Q: How can an antibody grip a surface where lysines and glutamates, which are costly to strip of water, lie among aromatic and small aliphatic residues? The target is the cobalamin biosynthesis protein CbiX from an unclassified Candidatus Omnitrophota, possibly just one domain of it.

Target: MKHFLVVSHGSRSPKTKQEMTALVAKLKEKVRSGQVSYAFLEIESPSIPQAVDNSVKEGAAEIVLVLNFLNPGRHVDEDVPRIVQEAQKKYPKVSFRITQPVGQHSKIVDLFLDMM

Starting Fv, heavy chain (HC) and light chain (LC): VH: QVQLQQSDAELVKPGASVKISCKASGYTFTDYKIHWAKQKPEQGLEWIGYIEPVKGDTKYNEKFKGKATLTADKSSSTAYMQLNSLTSEDSAVYFCKRGRIDHWGQGTTLTVSS VL: DIQMTQSPASLSVSVGETVTITCRASENIKFPLAWYQQKQGKSPQLLVYAADQLEDGVPSRFSGSGSGTQYSLKINSLQSEDFGSYYCQHLKDLPLTFGGGTRLEIK

A model of the two together, with the target as the first chain:
């Protein structure tokens, strides 16, 4: 079974988790196969390791980290991969994949134009 | 603390219906499916099905299709299982659980007696 | 449906002994398999998930192993609190079927 973890930085604002809960709810309505949940890199729960553990408990054989970041950077290039490397050691049988940040997707320009 | 608090034991007559509740606390209710299981002393555990609380989507073990109806109320963080057309074969302990294997409710004993 | 054949159905053993309980799946389930402990009158409690991952708070004398169709739960140096019933459950496909259970009794 494939699980999608939408990853955000996390913040001290409760609005951040509310927005992620809403985004994941919309994604669940549209995904035909697999499960969708969220995780935070810092500050808020669940952390990425916690969300991975929960996905494995739900029977995940493949976990896809969907990076809800606009730009590459230390988090994208170093922090998330390091966390996933540790998760891979814990769960050798699970397949992990990390997407590009959503800001690097080819449709990002269309999104900005729609908001302008 | 994650908790699933189930409604009290029920004693009912054959042919009746019953609705068992499962109130969740200590986590974001909409983040997890709620699963249900049946346990009879001589027959072990059976998976009944789940409800996904965001959309209200359900999946049932074929054995329980038509017998059980799963619902959820997001505003009260409560899942429900209704069992219809009760017979003595429905006498069992029923559990709700968060997700496929995580935290179990305390169980609700259903006794169907003529 | 995937059927889980659990054995033995019961065991009578002494404190300090090592116990192995097995589950065989009717088809390959890869590794999403859970083990539960249930004391009389209580809810099942998770011991092991993903075949070999010990749940937090579970004593290290419990261990799970297996892959494909063959899975085992091992209890080293049995303690008095370990007596009760044990169940496996596969999590590969719906329905999520359980093994028939193993009742572990003090000799």
């Amino acid at each position: 079974m494939k699980h999608f973890l939408v990853v955000s930085h996390g913040s001290r604002s409760p609005k951040t988790k509310q927005e992620m809960t809403a985004l994941v709810a919309k994604l669940k309505e549209k995904v035909r196969s697999g499960q969708v949940s969220y995780a935070f890199l810092e500050i808020e729960s669940p952390s990425i390791p916690q969300a991975v553990d929960n996905s494995v408990k739900e029977g995940a054989a493949e976990i896809v980290l969907v990076l809800n970041f606009l730009n590459p950077g230390r988090h994208v290039d170093e922090d998330v991969p390091r966390i996933v490397q540790e998760a891979q050691k814990k769960y050798p049988k699970v397949s992990f994949r990390i997407t590009q940040p959503v800001g690097q997707h080819s449709k990002i320009v269309d999104l900005f134009l729609d908001m302008m | 603390q994650v908790q699933l608090q189930q409604s009290d034991a029920e004693l009912v007559k054959p042919g009746a219906s019953v609705k068992i509740s499962c109130k969740a606390s200590g986590y974001t209710f909409t983040d997890y499916k709620i699963h249900w299981a049946k346990q009879k002393p001589e027959q072990g555990l059976e998976w009944i099905g789940y409800i996904e609380p965001v959309k209200g989507d359900t999946k049932y073990n074929e054995k329980f299709k038509g017998k059980a109806t799963l619902t959820a109320d997001k505003s009260s963080s409560t899942a429900y299982m209704q069992l219809n057309s009760l017979t003595s074969e429905d006498s069992a302990v029923y559990f709700c659980k968060r997700g496929r294997i995580d935290h179990w409710g305390q169980g609700t004993t259903l006794t169907v007696s003529s | 449906d995937i059927q889980m054949t659990q054995s033995p159905a019961s065991l009578s053993v002494s404190v300090g002994e090592t116990v192995t309980i097995t589950c065989r799946a009717s088809e390959n389930i890869k590794f999403p398999l859970a083990w539960y402990q249930q004391k009389q009158g209580k809810s099942p409690q998770l011991l092991v998930y993903a075949a070999d991952q010990l749940e937090d708070g579970v004593p290290s004398r419990f261990s799970g192993s297996g892959s494909g169709t063959q899975y085992s739960l091992k209890i080293n140096s049995l303690q008095s609190e370990d007596f009760g019933s044990y169940y496996c459950q596969h999590l590969k496909d719906l329905p999520l079927t359980f093994g028939g259970g193993t009742r572990l009794e003090i000799k």

A: It has to pair the charges it buries while covering the nonpolar patches. All structures and binding effects here are computed, not measured. Numbering runs sequentially along each chain, and residues without an HC or LC label belong to the target.

Q: What does I to D at HC position 101, in CDR-H3, do?

A: It is predicted to be neutral. Isoleucine rests against K57, whereas aspartate only grazes K57 and N54, forming no salt bridge. The starting design remains the current lead.

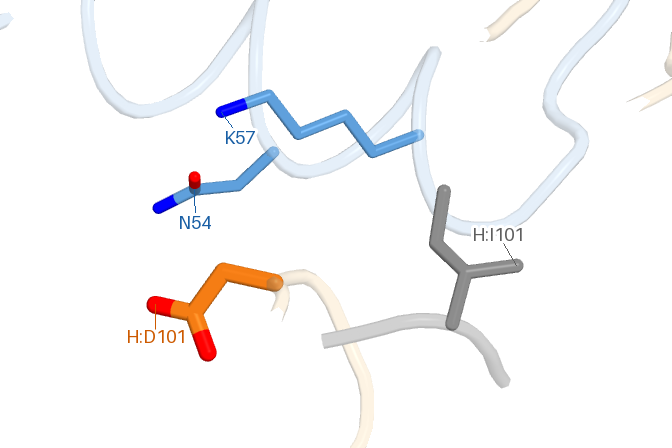
HC I to D at position 101 near N54 and K57, with the old binder laid onto the new pose; old side chains are gray, new ones orange and target residues blue. Dashes in these pictures mark polar contacts in a single prediction; the description keeps to bonds found in a majority of the models.

Q: And D to Y at HC position 31, in CDR-H1?

A: The mutant outperforms in silico and becomes the current lead. Aspartate touches and hydrogen-bonds to Y38. Tyrosine spreads across S37, Y38 and P46 and bonds to the Y38 backbone, although HC Y32 loses its bond to N54. Broader coverage may help in this setting.

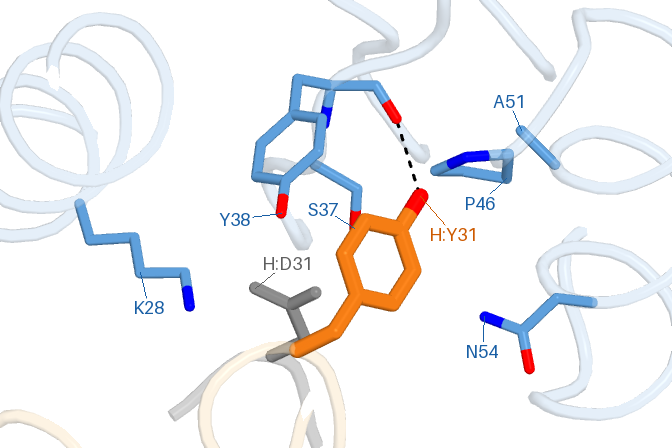
HC D to Y at position 31, with S37, Y38 and P46.

Q: What about Y to T at HC position 31?

A: That is inferior by the score. Threonine keeps only the contact with Y38, plausibly offering neither the ring's reach nor aspartate's hydrogen bond. Tyrosine stays.

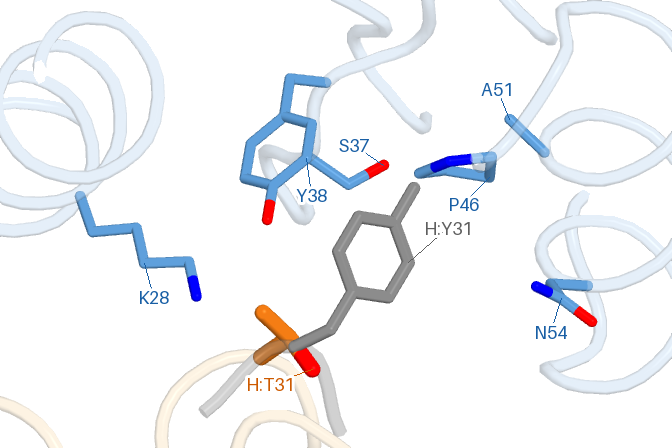
HC Y to T at position 31, with S37, Y38 and P46.

Q: How does R to G at HC position 100, in CDR-H3, fare?

A: It gives a better predicted binder, the new current lead. Arginine touches M1 and makes a salt bridge and hydrogen bonds with E58; glycine has no persistent contact. However, HC K33 now pairs with E58 and bonds to Q35, while HC Y32 regains N54. Removing the bulky side chain may let its neighbours settle in.

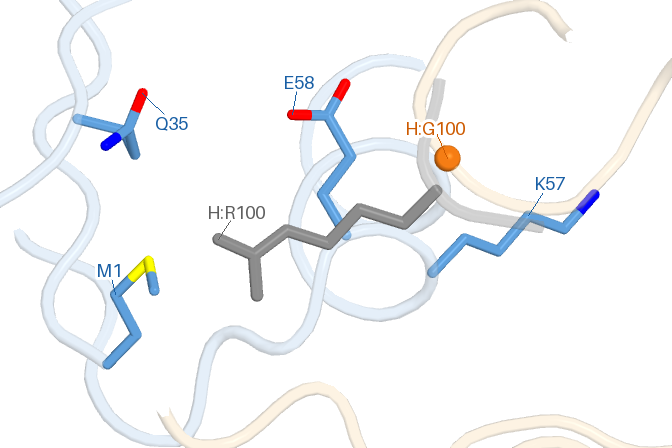
HC R to G at position 100, with M1, Q35, K57 and E58.

Q: What happens with P to L at LC position 32, in CDR-L1?

A: It underperforms in silico and is dropped. Both residues lie against G59, so the local contacts do not explain it. Elsewhere, LC D52 loses its salt bridge to K93 and HC I101 leaves K57.

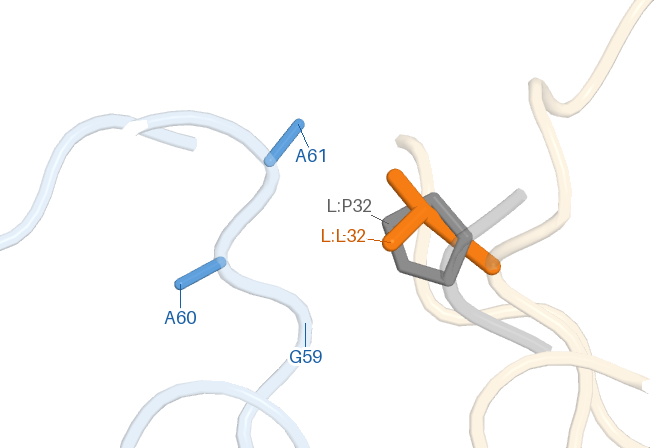
LC P to L at position 32, with G59, A60 and A61.

Q: Take K to Y at HC position 33 together with F to W at LC position 31.

A: The pair is predicted to be deleterious and is not kept. HC Y33 touches Q35 but gives up lysine's hydrogen bond there and its salt bridge to E58. LC W31 retains K93 and V94, exchanging A61 for V56 and A60. The lost charge pair is a plausible cause, but neither substitution is isolated.

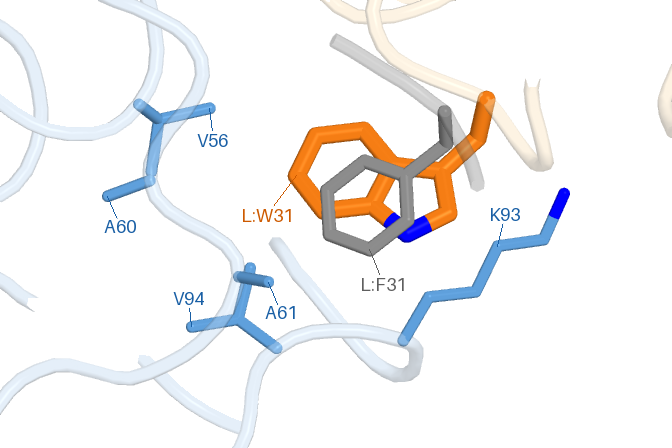
LC F to W at position 31, with V56, A60, A61, K93 and V94.

Q: What does Y to D at HC position 31 do on the current lead?

A: It is level by the score, so tyrosine stays. Aspartate gives up S37 and P46 but bonds to Y38 and forms a salt bridge with K17, while HC H35 and HC G100 gain bonds to E58. Tyrosine's earlier advantage therefore seems to depend on the surrounding residues.

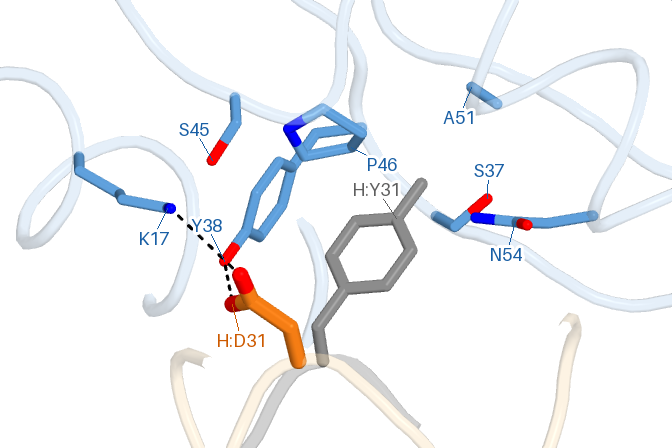
HC Y to D at position 31, with K17, S37, Y38 and P46.

Q: What about K to T at HC position 55, in CDR-H2, with I to D at HC position 101?

A: This mutant is superior by the score and becomes the current lead. Threonine surrenders lysine's salt bridge to E29 and sits against A25 and K28. HC D101 replaces a nonpolar contact with a salt bridge to K57, and its backbone bonds to N54. HC Y31 also shifts toward F40 and E44. The aspartate alone is neutral on the starting design, so neither substitution can claim the gain.

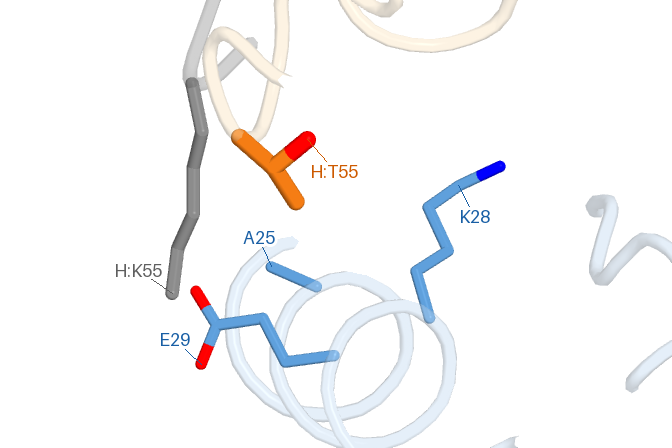
HC K to T at position 55, with A25, K28 and E29.

Q: And Y to Q at HC position 50, in CDR-H2, with Y to E at LC position 49, in the framework?

A: The result is a far poorer predicted binder and is discarded. The complex cannot be modelled reliably, so the new contacts are unknown. Beforehand, HC Y50 only brushes Q35, while LC Y49 covers V56, K57 and Y91 and hydrogen-bonds to Y91. Losing that LC ring is the likelier cause, though the two effects are not separated.

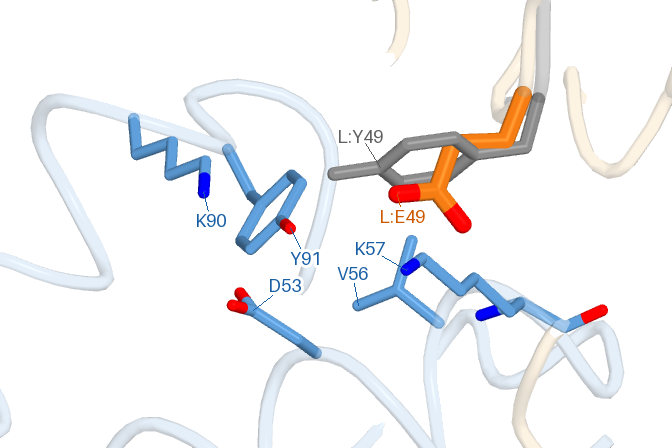
LC Y to E at position 49, laid onto the earlier design's pose, with V56, K57 and Y91.

Q: How about R to F at HC position 98, at the base of CDR-H3?

A: It is predicted to be deleterious, and arginine stays. Arginine hardly reaches N54, and phenylalanine finds no lasting partner. HC G100 loses the backbone bond it has to E58 in the current lead, and HC Y31 slips away from F40 and E44, suggesting an indirect effect on loop placement.

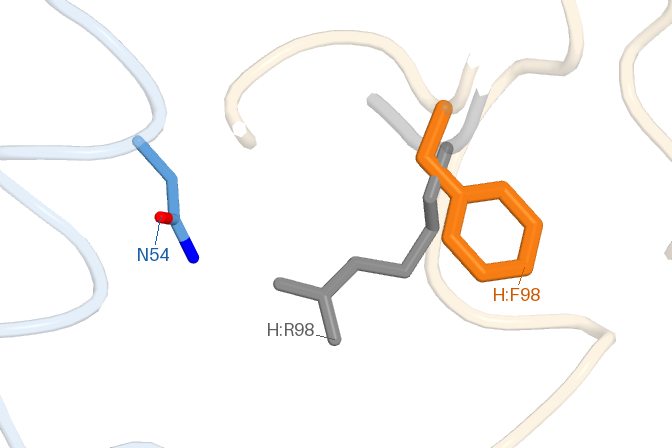
HC R to F at position 98, with N54.

Q: What comes of G to F at HC position 99 with L to F at LC position 91?

A: The mutant underperforms in silico and is set aside. Both CDR3 rings press against E58, which glycine only skims and leucine already contacts. HC G100 switches its backbone bond from E58 to K57, and HC D101 loses its links to N54 and K57. The combined bulk may displace the loop.

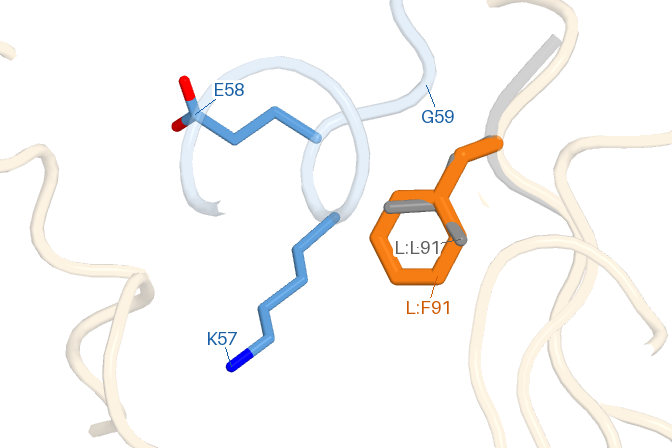
LC L to F at position 91, with K57, E58 and G59.

Q: What does P to T at LC position 32 do?

A: The predicted effect is neutral. Threonine meets G59 just as proline does, with no new hydrogen bond, and proline is retained.

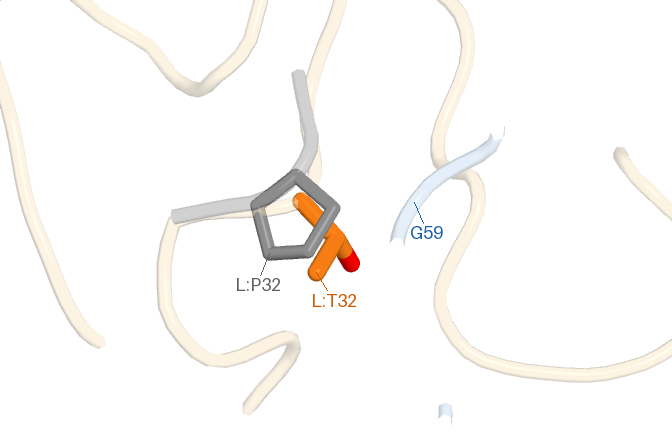
LC P to T at position 32, with G59.

Q: And P to L at LC position 32, on this lead?

A: Here it ties by the score and is not adopted. Leucine keeps G59 and adds A61 to no evident benefit. Its earlier penalty apparently depends on context.

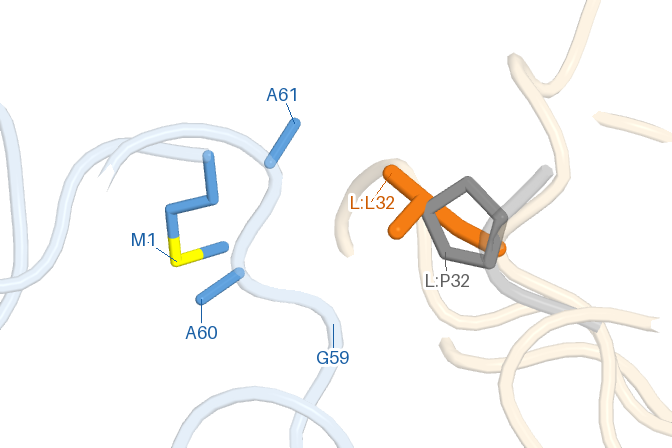
LC P to L at position 32, with G59, A60 and A61.

Q: How does Q to M at LC position 53, in CDR-L2, compare?

A: It performs comparably in silico, so glutamine stays. Methionine keeps Y91 and replaces a hydrogen bond to the K90 backbone with nonpolar contact on K90, seemingly an even trade.

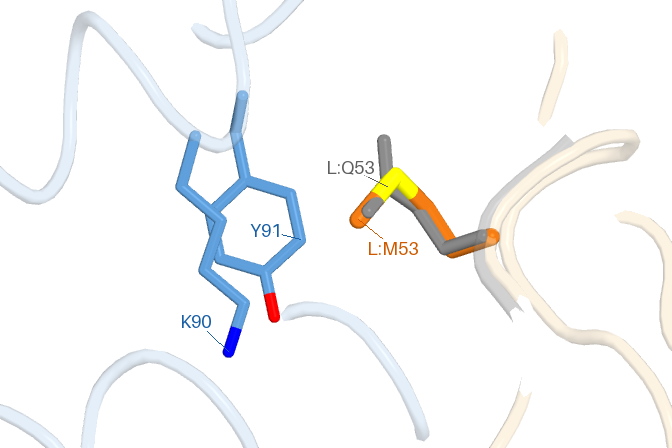
LC Q to M at position 53, with K90 and Y91.

Q: What about Y to F at HC position 50?

A: It is predicted to be neutral and is not carried forward. Only a glancing contact with Q35 disappears, so the hydroxyl seems dispensable.

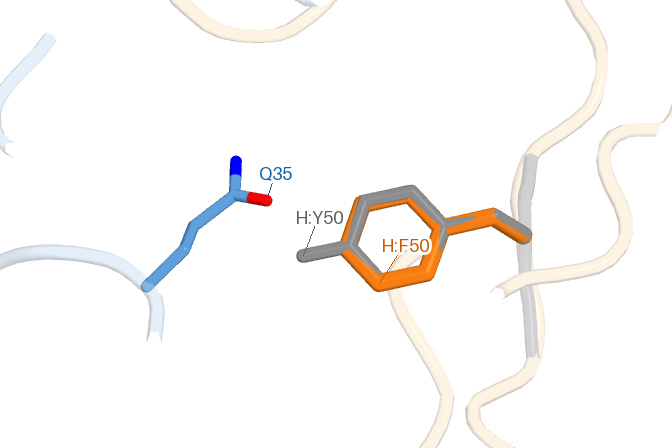
HC Y to F at position 50, with Q35.

Q: Take T to I at HC position 55 with D to E at LC position 52, in CDR-L2.

A: The mutant is an equivalent predicted binder, leaving the current lead in place. Isoleucine adds E29 to the contacts with A25 and K28, while glutamate loses aspartate's salt bridge and scarcely meets K93. HC G100 also loses its bond to E58. Gains and losses may cancel.

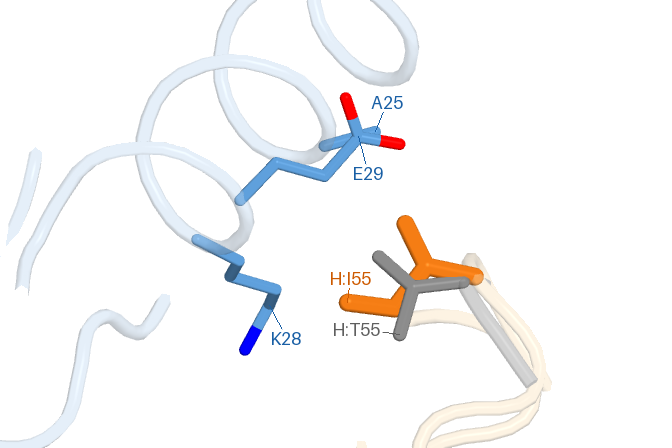
HC T to I at position 55, with A25, K28 and E29.

Q: And T to V at HC position 55 with G to R at HC position 100?

A: That is far inferior by the score and is rejected. Valine keeps A25 but loses K28. Arginine replaces glycine's backbone bond with a salt bridge to E58 and touches N54, but brings its positive charge near K28, and HC D101 loses its bond to N54. Crowding and repulsion would fit the earlier gain from removing arginine, though valine may contribute.

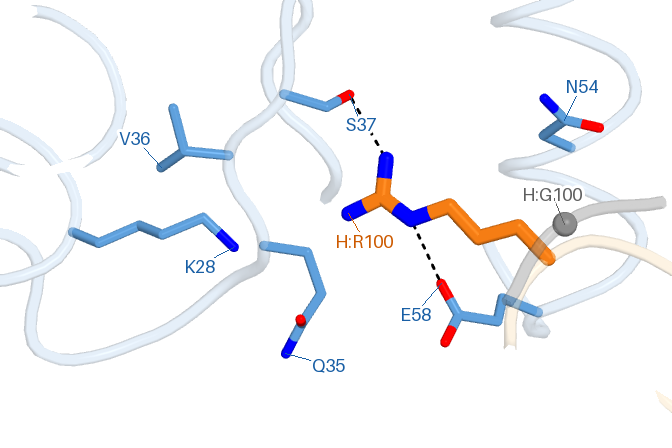
HC G to R at position 100, with K28, N54 and E58.

Q: Which design comes out best overall?

A: The one with four HC substitutions: D to Y at position 31, K to T at position 55, R to G at position 100 and I to D at position 101. It is a far better predicted binder than the start, with a confidently modelled interface.

Final Fv: VH: QVQLQQSDAELVKPGASVKISCKASGYTFTYYKIHWAKQKPEQGLEWIGYIEPVTGDTKYNEKFKGKATLTADKSSSTAYMQLNSLTSEDSAVYFCKRGGDDHWGQGTTLTVSS VL: DIQMTQSPASLSVSVGETVTITCRASENIKFPLAWYQQKQGKSPQLLVYAADQLEDGVPSRFSGSGSGTQYSLKINSLQSEDFGSYYCQHLKDLPLTFGGGTRLEIK

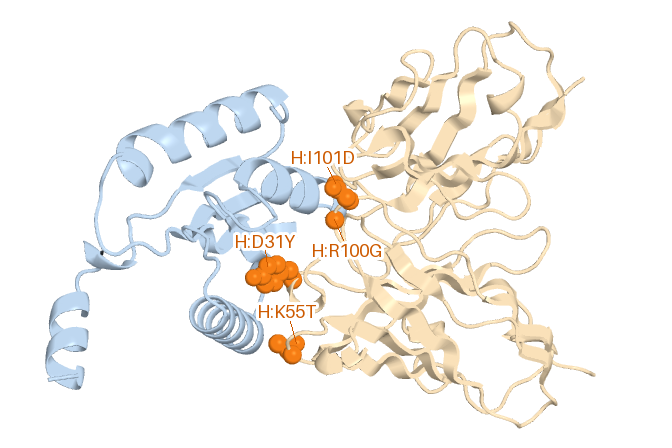
The whole final complex, with the target pale blue, the binder pale orange and side chains that differ from the start as orange spheres.

Q: What does this target want from a binder?

A: The predictions favor matched charges around a compact CDR-H3. HC K33 pairs with E58, HC D101 and LC E55 with K57, HC E52 with K28, and LC D52 with K93. Glycine at HC position 100 lets the backbone reach E58, and threonine at HC position 55 fits against A25 and K28.

Aromatic rings cover the rest: LC Y49 over V56, K57 and Y91, LC F31 over A61, K93 and V94, and HC Y31 over Y38 and F40, although aspartate can match it there in some settings. LC positions 32 and 53 tolerate some variation.

The predictions disfavor arginine at HC position 100, threonine at HC position 31 and phenylalanine at HC position 98. Paired substitutions also caution against crowding E58 with rings or replacing HC K33 or LC Y49.